# Nanobody variants against a DUF5678 protein

The target is a DUF5678 domain-containing protein from Paenibacillaceae: MDGDLILMKQFKVFIEHEDTWHSFGTFQADNSEMALELARSSKRELIDQYSFTEEELPFINMEVEELPS

The starting nanobody, numbered sequentially along its chain, is: QVQLVESGGGLVQPGGSLRLSCVASGFSISDNPNVLMGWFRQAPGKEREGLSLIYLGESGLTSYSDSVKGRFTISRDNAKNTVYLQMNSLKPEDTAVYYCVAFFVRFFGSTDYWGQGTQVTVSS

A model of the two together, with the target as the first chain:
């Protein structure tokens, strides 16, 4: 009914690290593209928790799942 | 402290245009890639509805609700720390209070900040 409105949704983001998928975090956004950009901008968490280098950050494989409202 | 101040509302005839401004203070829109900014509105007796968001990071992704797509345009001016909503082809059903919003999206959820609102009235 109101699918033409912007709604803030919850997205669970997974990252691939050493051939294994990990739940990275949950991000509020109105679509999955924005959620992935927000996850990728969490550079400190990616470096500190998974030891990615700055040069690796753009190439991290990520997947996203929209959580139920 | 984060503050958002809207301006540019007013009375306009159907088919007309208005440009809303949202001046941010307490943070730099150019230095905060974890932020979505944009516009919501609320007409009397109706639920608040989201209209447009802009991602403040490098990609600058934007989104629009179907009801305003093609008529409204969101943009930013980093030097003025301001986000705009250009509203064209206005209709009486666009009459509402328009709110600027900033969602600071953290690793575990978000904190949102809202402006005071600016009234837009579209009437003959």
């Amino acid at each position: 009914m109101d699918g033409d409105l912007i709604l803030m949704k919850q997205f669970k983001v997974f990252i691939e690290h050493e051939d294994t998928w990990h739940s990275f975090g949950t991000f509020q956004a109105d679509n999955s593209e924005m959620a992935l950009e927000l996850a990728r901008s969490s550079k400190r968490e990616l470096i500190d928790q998974y030891s990615f280098t700055e040069e690796e950050l753009p190439f991290i494989n990520m997947e996203v799942e929209e959580l139920p409202s | 402290q984060v503050q958002l101040v809207e301006s540019g509302g007013g009375l306009v005839q159907p088919g007309g245009s208005l440009r809303l401004s949202c001046v941010a203070s307490g943070f730099s829109i150019s230095d905060n890639p974890n932020v979505l900014m944009g516009w919501f509105r609320q007409a009397p007796g109706k639920e608040r509805e989201g209209l447009s968001l802009i991602y403040l990071g490098e990609s600058g992704l934007t989104s629009y609700s179907d009801s305003v797509k093609g008529r409204f345009t969101i943009s930013r001016d980093n030097a003025k720390n301001t986000v705009y909503l250009q509203m064209n082809s206005l209709k009486p059903e666009d009459t509402a209070v328009y709110y600027c919003v900033a969602f600071f999206v953290r690793f575990f959820g978000s904190t949102d900040y809202w402006g005071q609102g600016t009234q837009v009235t579209v009437s003959s």

Every structure and binding outcome here is a computer prediction, not a measurement.

## 1. S110R

Would S110R, in CDR3 of a binder that has no reliable pose to begin with, hurt its grip on the target?

No, it would improve the predicted grip, and this variant becomes the working design. R110 rests against target M8 and Q28 and hydrogen bonds to Q28, so its longer reach may help settle the loop.

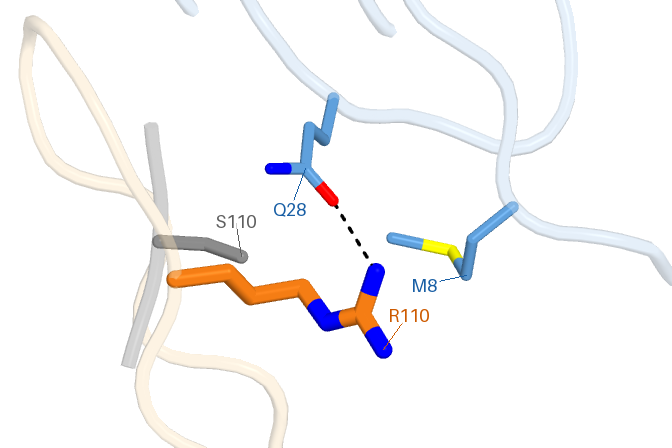
S110R beside target M8 and Q28, with the old side chain gray, the new one orange and target residues blue. These views use one predicted model apiece and draw its polar contacts as dashes; some don't hold up in repeat predictions, and the text doesn't count them.

## 2. L53D+F107Y+G109F

In CDR2, L53 touches target I6 and D30. In CDR3, F107 lies against target F24, G25, F27 and E45, while G109 grazes Q28. Does the L53D+F107Y+G109F variant bind more tightly than the working design?

No, it is predicted to bind far less tightly and is dropped. No dependable pose emerges. Placing an aspartate near target D30 could cause repulsion, but the added bulk in CDR3 may also be responsible.

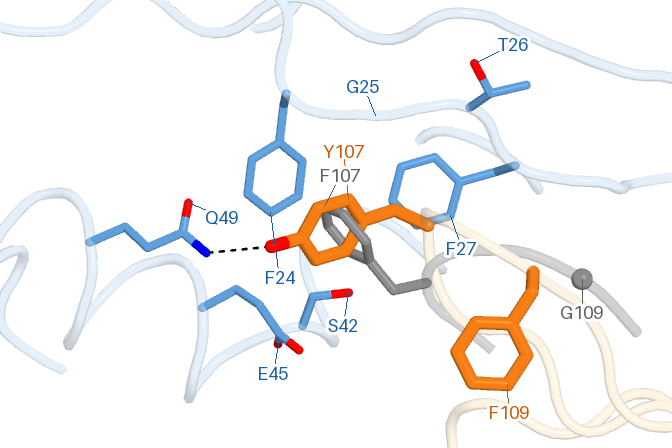
F107Y and G109F with target F24, G25, T26, F27 and E45.

## 3. L36Y

The binder's L36, in CDR1, nestles among target M8, A29 and M34. Does L36Y tighten or loosen the modelled complex?

It loosens it greatly, so leucine stays. The binder has no settled placement, perhaps because this nonpolar patch cannot accommodate a large ring with a hydroxyl.

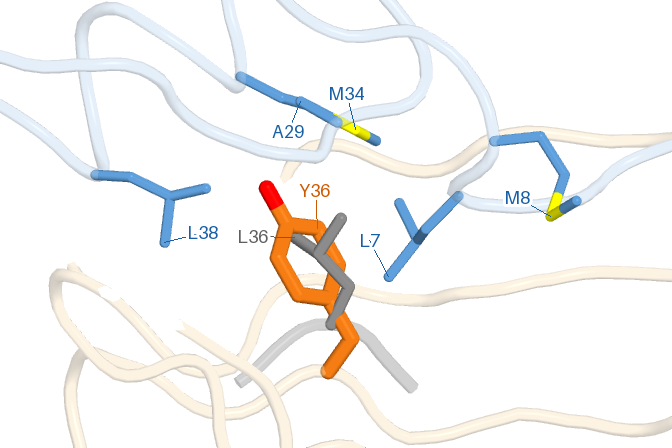
L36Y with target L7, M8, A29, M34 and L38.

## 4. F107P

What consequence does F107P have for binding, given that it removes the CDR3 ring lying against target F24, G25, F27 and E45?

Predicted binding becomes stronger, and the edit is kept. P107 still touches F27 and E45 and forms a main-chain hydrogen bond with target T26. Elsewhere, binder P33 gains a backbone hydrogen bond to target S41, binder L36 reaches target L38, and binder L53 leaves target D30. A smaller residue may let the loop sit better along the target's strand.

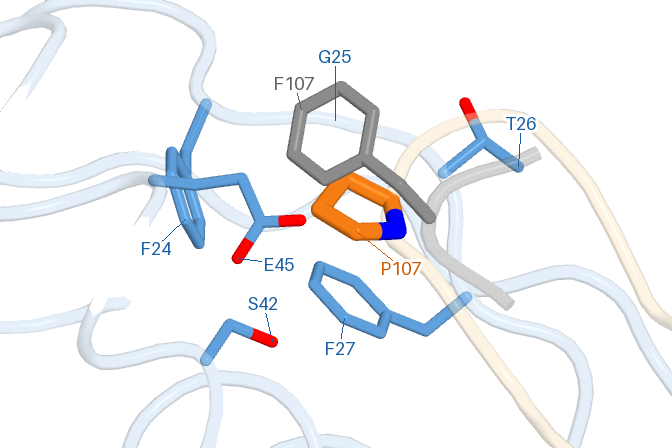
F107P with target F24, G25, T26, F27 and E45.

## 5. Y55R

Y55, in CDR2, leans on the target's helical residues E37 and L38 and hydrogen bonds to the E37 backbone. Does Y55R strengthen binding?

No, computed binding gets much weaker, and the edit is discarded. No reliable pose remains. Although arginine might pair with E37, nonpolar packing probably matters more here.

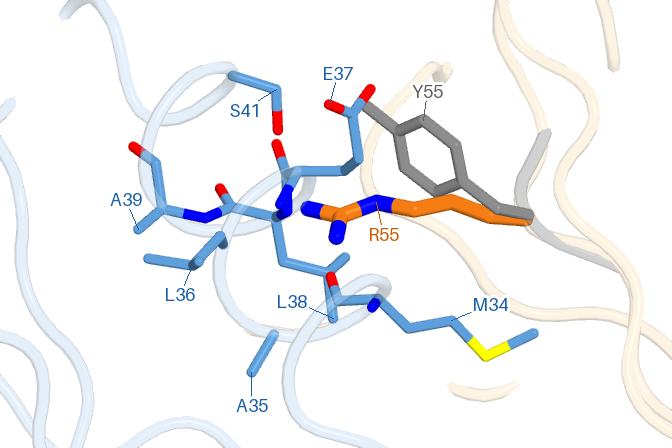
Y55R laid onto the earlier design's pose, near target M34, E37, L38 and S41.

## 6. L36S

Binder L36 now contacts target M8, A29, M34 and L38. Would L36S hurt the binder's grip?

Yes, it would sharply weaken predicted binding, so L36 remains. The model cannot place this variant with confidence. Serine is probably too small and polar for the patch, and together with tyrosine it suggests a need for a medium-sized hydrophobic residue.

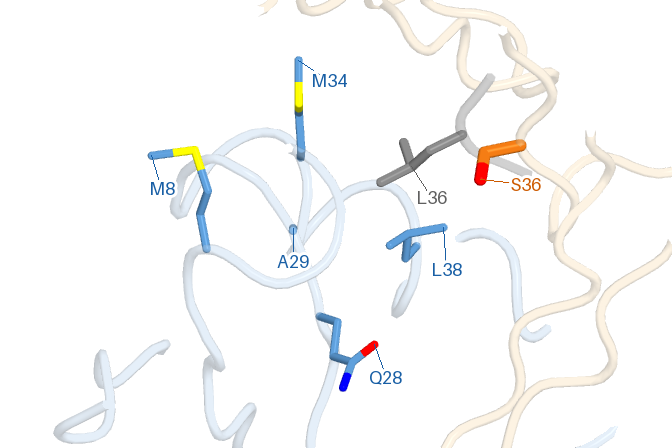
L36S with target M8, A29, M34 and L38.

## 7. Y55L+S59Q+F108N

In CDR2, Y55 sits on target E37 and L38, and S59 hydrogen bonds to E37. In CDR3, F108 only brushes target T26. Does Y55L+S59Q+F108N give tighter binding than the working design?

Yes, binding is predicted to be tighter, and all three edits carry forward. L55 preserves the packing, Q59 preserves the bond to E37, and N108 hydrogen bonds to the T26 backbone, including through its own main chain. Binder P33, L36 and V105 lose contact with target S41, L38 and F27, respectively. Better pairing with the strand may outweigh those losses, though no edit is tested alone.

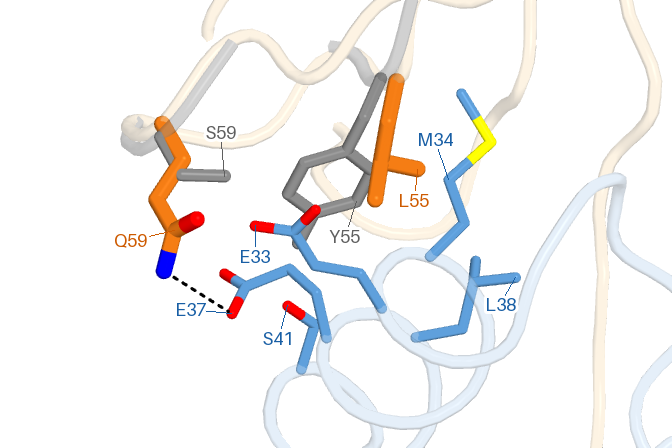
Y55L and S59Q with target E33, M34, E37 and L38.

## 8. P107Y

P107, in CDR3, currently meets target F24, F27 and E45. In the model, does P107Y tighten or loosen the complex?

It loosens the complex and is not kept. Y107 touches F27 and E45 and makes a main-chain hydrogen bond with target T26, but loses F24. As with phenylalanine, an aromatic ring seems to fit less well than proline.

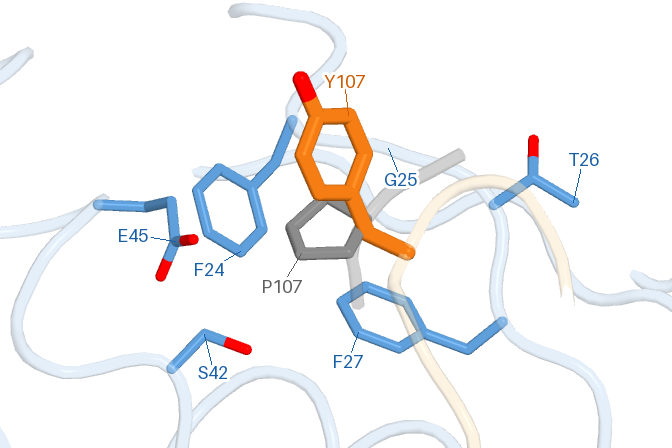
P107Y with target F24, T26, F27 and E45.

## 9. F103A+V105Y+R110S

Within CDR3, F103 has no consistent target contact, V105 touches target L38, and R110 rests on and hydrogen bonds to target Q28. What does F103A+V105Y+R110S do to binding?

Predicted binding becomes much weaker, and the working design stands. There is no trustworthy pose to inspect. Crowding at 105, lost loop support at 103 and the return to serine at 110 could each contribute.

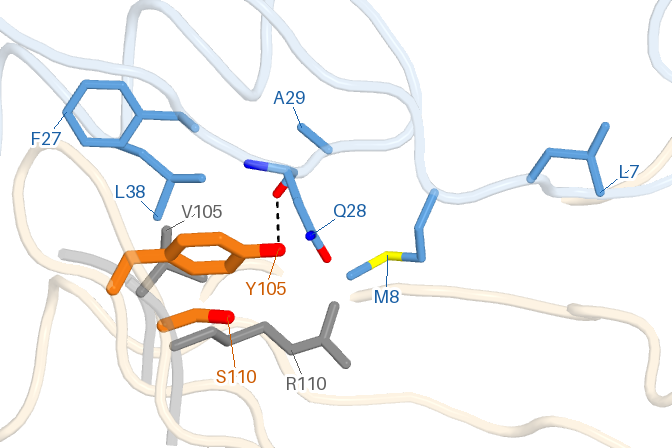
V105Y and R110S with target M8, F27, Q28 and L38.

## 10. V105F

Does V105F, which enlarges the CDR3 residue touching target L38, strengthen binding?

No, modelled binding gets far weaker, so valine stays. F105 contacts target Q28 and L38, while binder R110 stops packing against Q28. These shifts hardly explain so large a drop, but the ring may crowd a space suited to a small side chain.

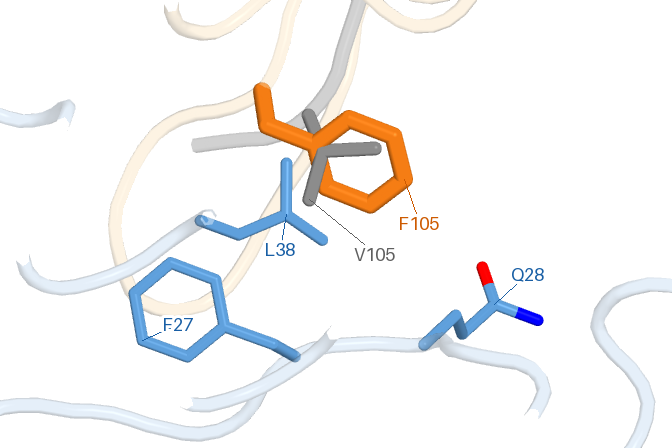
V105F with target F27, Q28 and L38.

## 11. L55V+P107I+R110A

Binder L55 touches target E37 and L38, P107 meets target F24, F27 and E45, and R110 hydrogen bonds to target Q28. Would L55V+P107I+R110A hurt the grip?

No, it is expected to improve it, and the variant becomes the working design. V55 adds target M34 and I107 adds target G25, while A110 only skims Q28. Binder Q59 gains packing and a backbone hydrogen bond with E37, and binder L36 trades target M34 for L38. Broader aliphatic packing may explain the combined gain, and arginine at 110 is evidently dispensable in this setting.

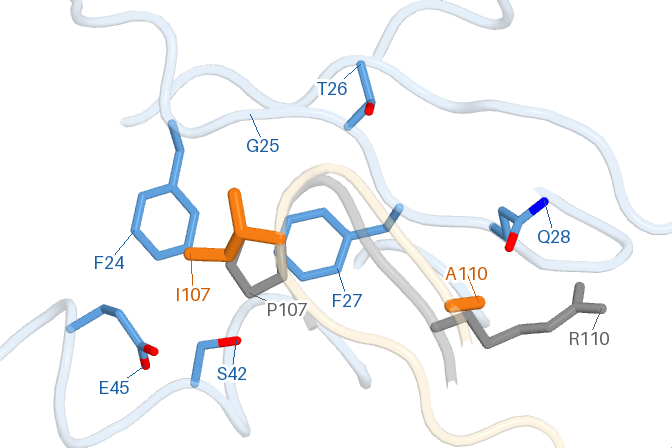
P107I and R110A with target F24, G25, F27, Q28 and E45.

## 12. L53F+T62F+F103V

In CDR2, L53 contacts target I6 and T62 grazes target M34, while F103 in CDR3 now touches target M8. Does the L53F+T62F+F103V variant bind more tightly than the working design?

No, it is predicted to bind about as tightly and is not adopted. F53 moves to target M8 and D30, F62 remains marginal, and V103 has no lasting contact. Binder L36, F40 and I107 pick up target M34, L7 and S42, respectively. The gains and losses may simply cancel.

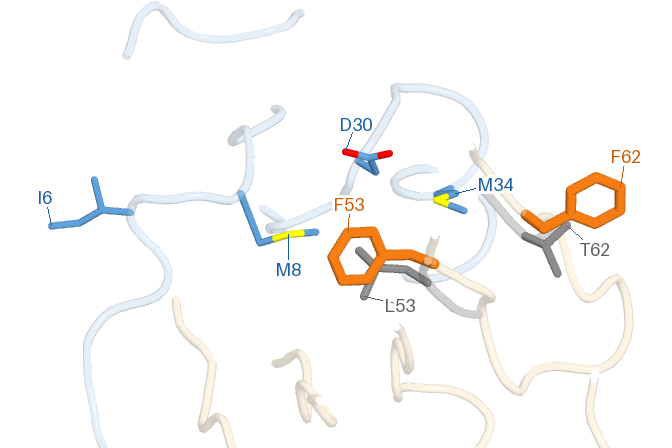
L53F and T62F with target I6, M8, D30 and M34.

## 13. V55R+G57H+Q59H

Along CDR2, V55 covers target M34, E37 and L38, G57 brushes E37, and Q59 lies against E37 with a backbone hydrogen bond. Does V55R+G57H+Q59H tighten or loosen the computed complex?

It loosens it severely, and the edits are dropped. No clear pose survives. Arginine at 55 is a plausible cause, given its earlier effect alone, although the histidines may contribute.

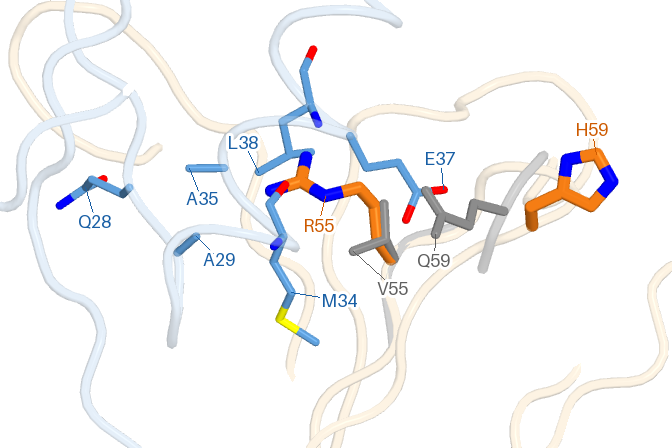
V55R and Q59H laid onto the earlier design's pose, near target M34, E37 and L38.

## 14. N34P+V55L

The binder's N34, in CDR1, touches target S41 and hydrogen bonds to the backbone of target L38. Binder V55 sits on target M34, E37 and L38. What consequence does N34P+V55L have for binding?

Predicted binding becomes stronger, and both edits are kept. P34 retains S41 without the bond to L38, and L55 covers the same residues as valine. Binder L61 gains target E37 and V105 gains target Q28. Binder L36 exchanges target A29 and L38 for M34, and P33 leaves target S41. Proline may stiffen CDR1 and leucine may fill its site better, but their effects cannot be separated.

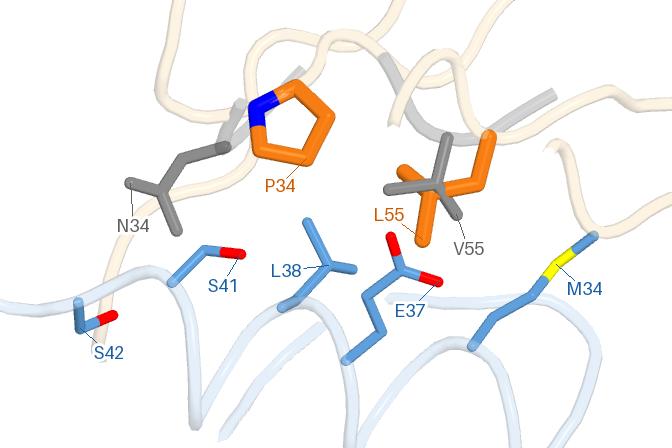
V55L and N34P with target M34, E37, L38 and S41.

## 15. L55F+I107P+N108F

Binder L55 lies on target M34, E37 and L38, I107 spans target F24, G25, F27 and E45, and N108 hydrogen bonds with target T26. Does L55F+I107P+N108F strengthen binding?

No, predicted binding gets far weaker, leaving the working design unchanged. The pose becomes uncertain. P107 and F108 both appear in earlier working designs, so context probably matters: losing asparagine's bonds while adding bulk at 55 may be too much together.

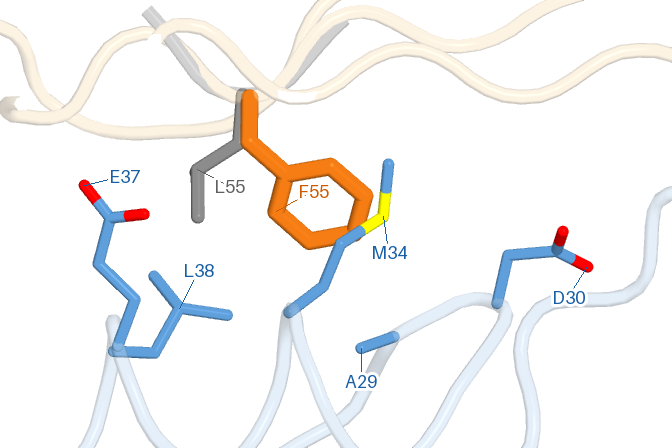
L55F laid onto the earlier design's pose, near target M34, E37 and L38.

## 16. P34T+L55K+G109V

Binder P34 touches target S41, L55 rests on target M34, E37 and L38, and G109 skims target T26 and Q28. Would P34T+L55K+G109V hurt the binder's grip?

Yes, it would greatly weaken predicted binding, and it is set aside. The model finds no convincing pose. Lysine at 55 may share arginine's drawbacks, though losing proline's rigidity or glycine's compactness could also matter.

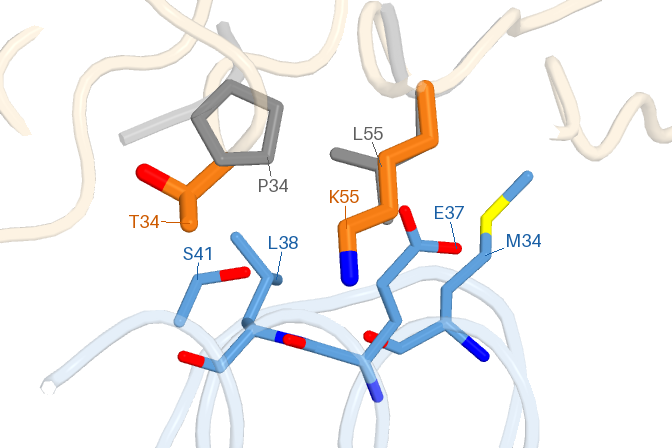
L55K and P34T laid onto the earlier design's pose, near target M34, E37, L38 and S41.

## What does this target want from a binder?

The best design overall is variant 14, predicted to bind far better than the start. It carries N34P+Y55L+S59Q+F107I+F108N+S110A: QVQLVESGGGLVQPGGSLRLSCVASGFSISDNPPVLMGWFRQAPGKEREGLSLILLGEQGLTSYSDSVKGRFTISRDNAKNTVYLQMNSLKPEDTAVYYCVAFFVRINGATDYWGQGTQVTVSS

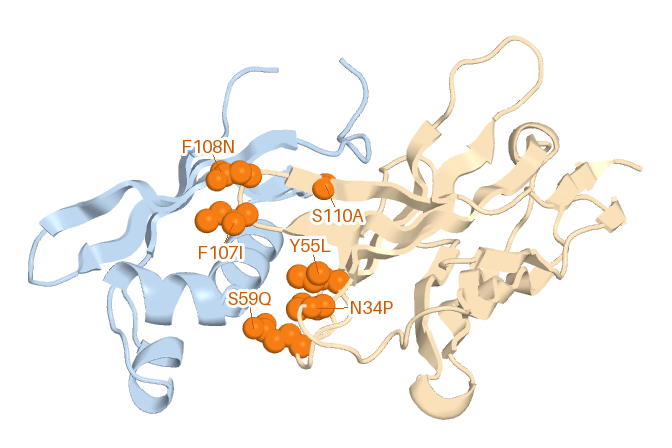
The whole final complex, with the target pale blue, the binder pale orange and side chains that differ from the start as orange spheres.

The predictions favor moderately sized aliphatic side chains against the target's nonpolar surfaces. Leucine at binder position 36 suits target M8 and M34, while leucine or valine at 55 suits the helix face at M34, E37 and L38.

Along the target's strand, they favor a compact CDR3 that can hydrogen bond to the backbone. Valine at 105 fits by target F27, Q28 and L38, isoleucine or proline at 107 fits by target F24, F27 and E45, and asparagine at 108 bonds with target T26.

Around this core, binder P34 meets target S41, L53 meets target I6, and L61 meets target E33, M34 and E37. Framework residues S63 and D66 hydrogen bond to target D30 and D4, respectively.

The predictions disfavor tyrosine or serine at binder position 36, aromatic rings at 105 and 107, and positive charge at 55, even with the target's acidic E37 close by.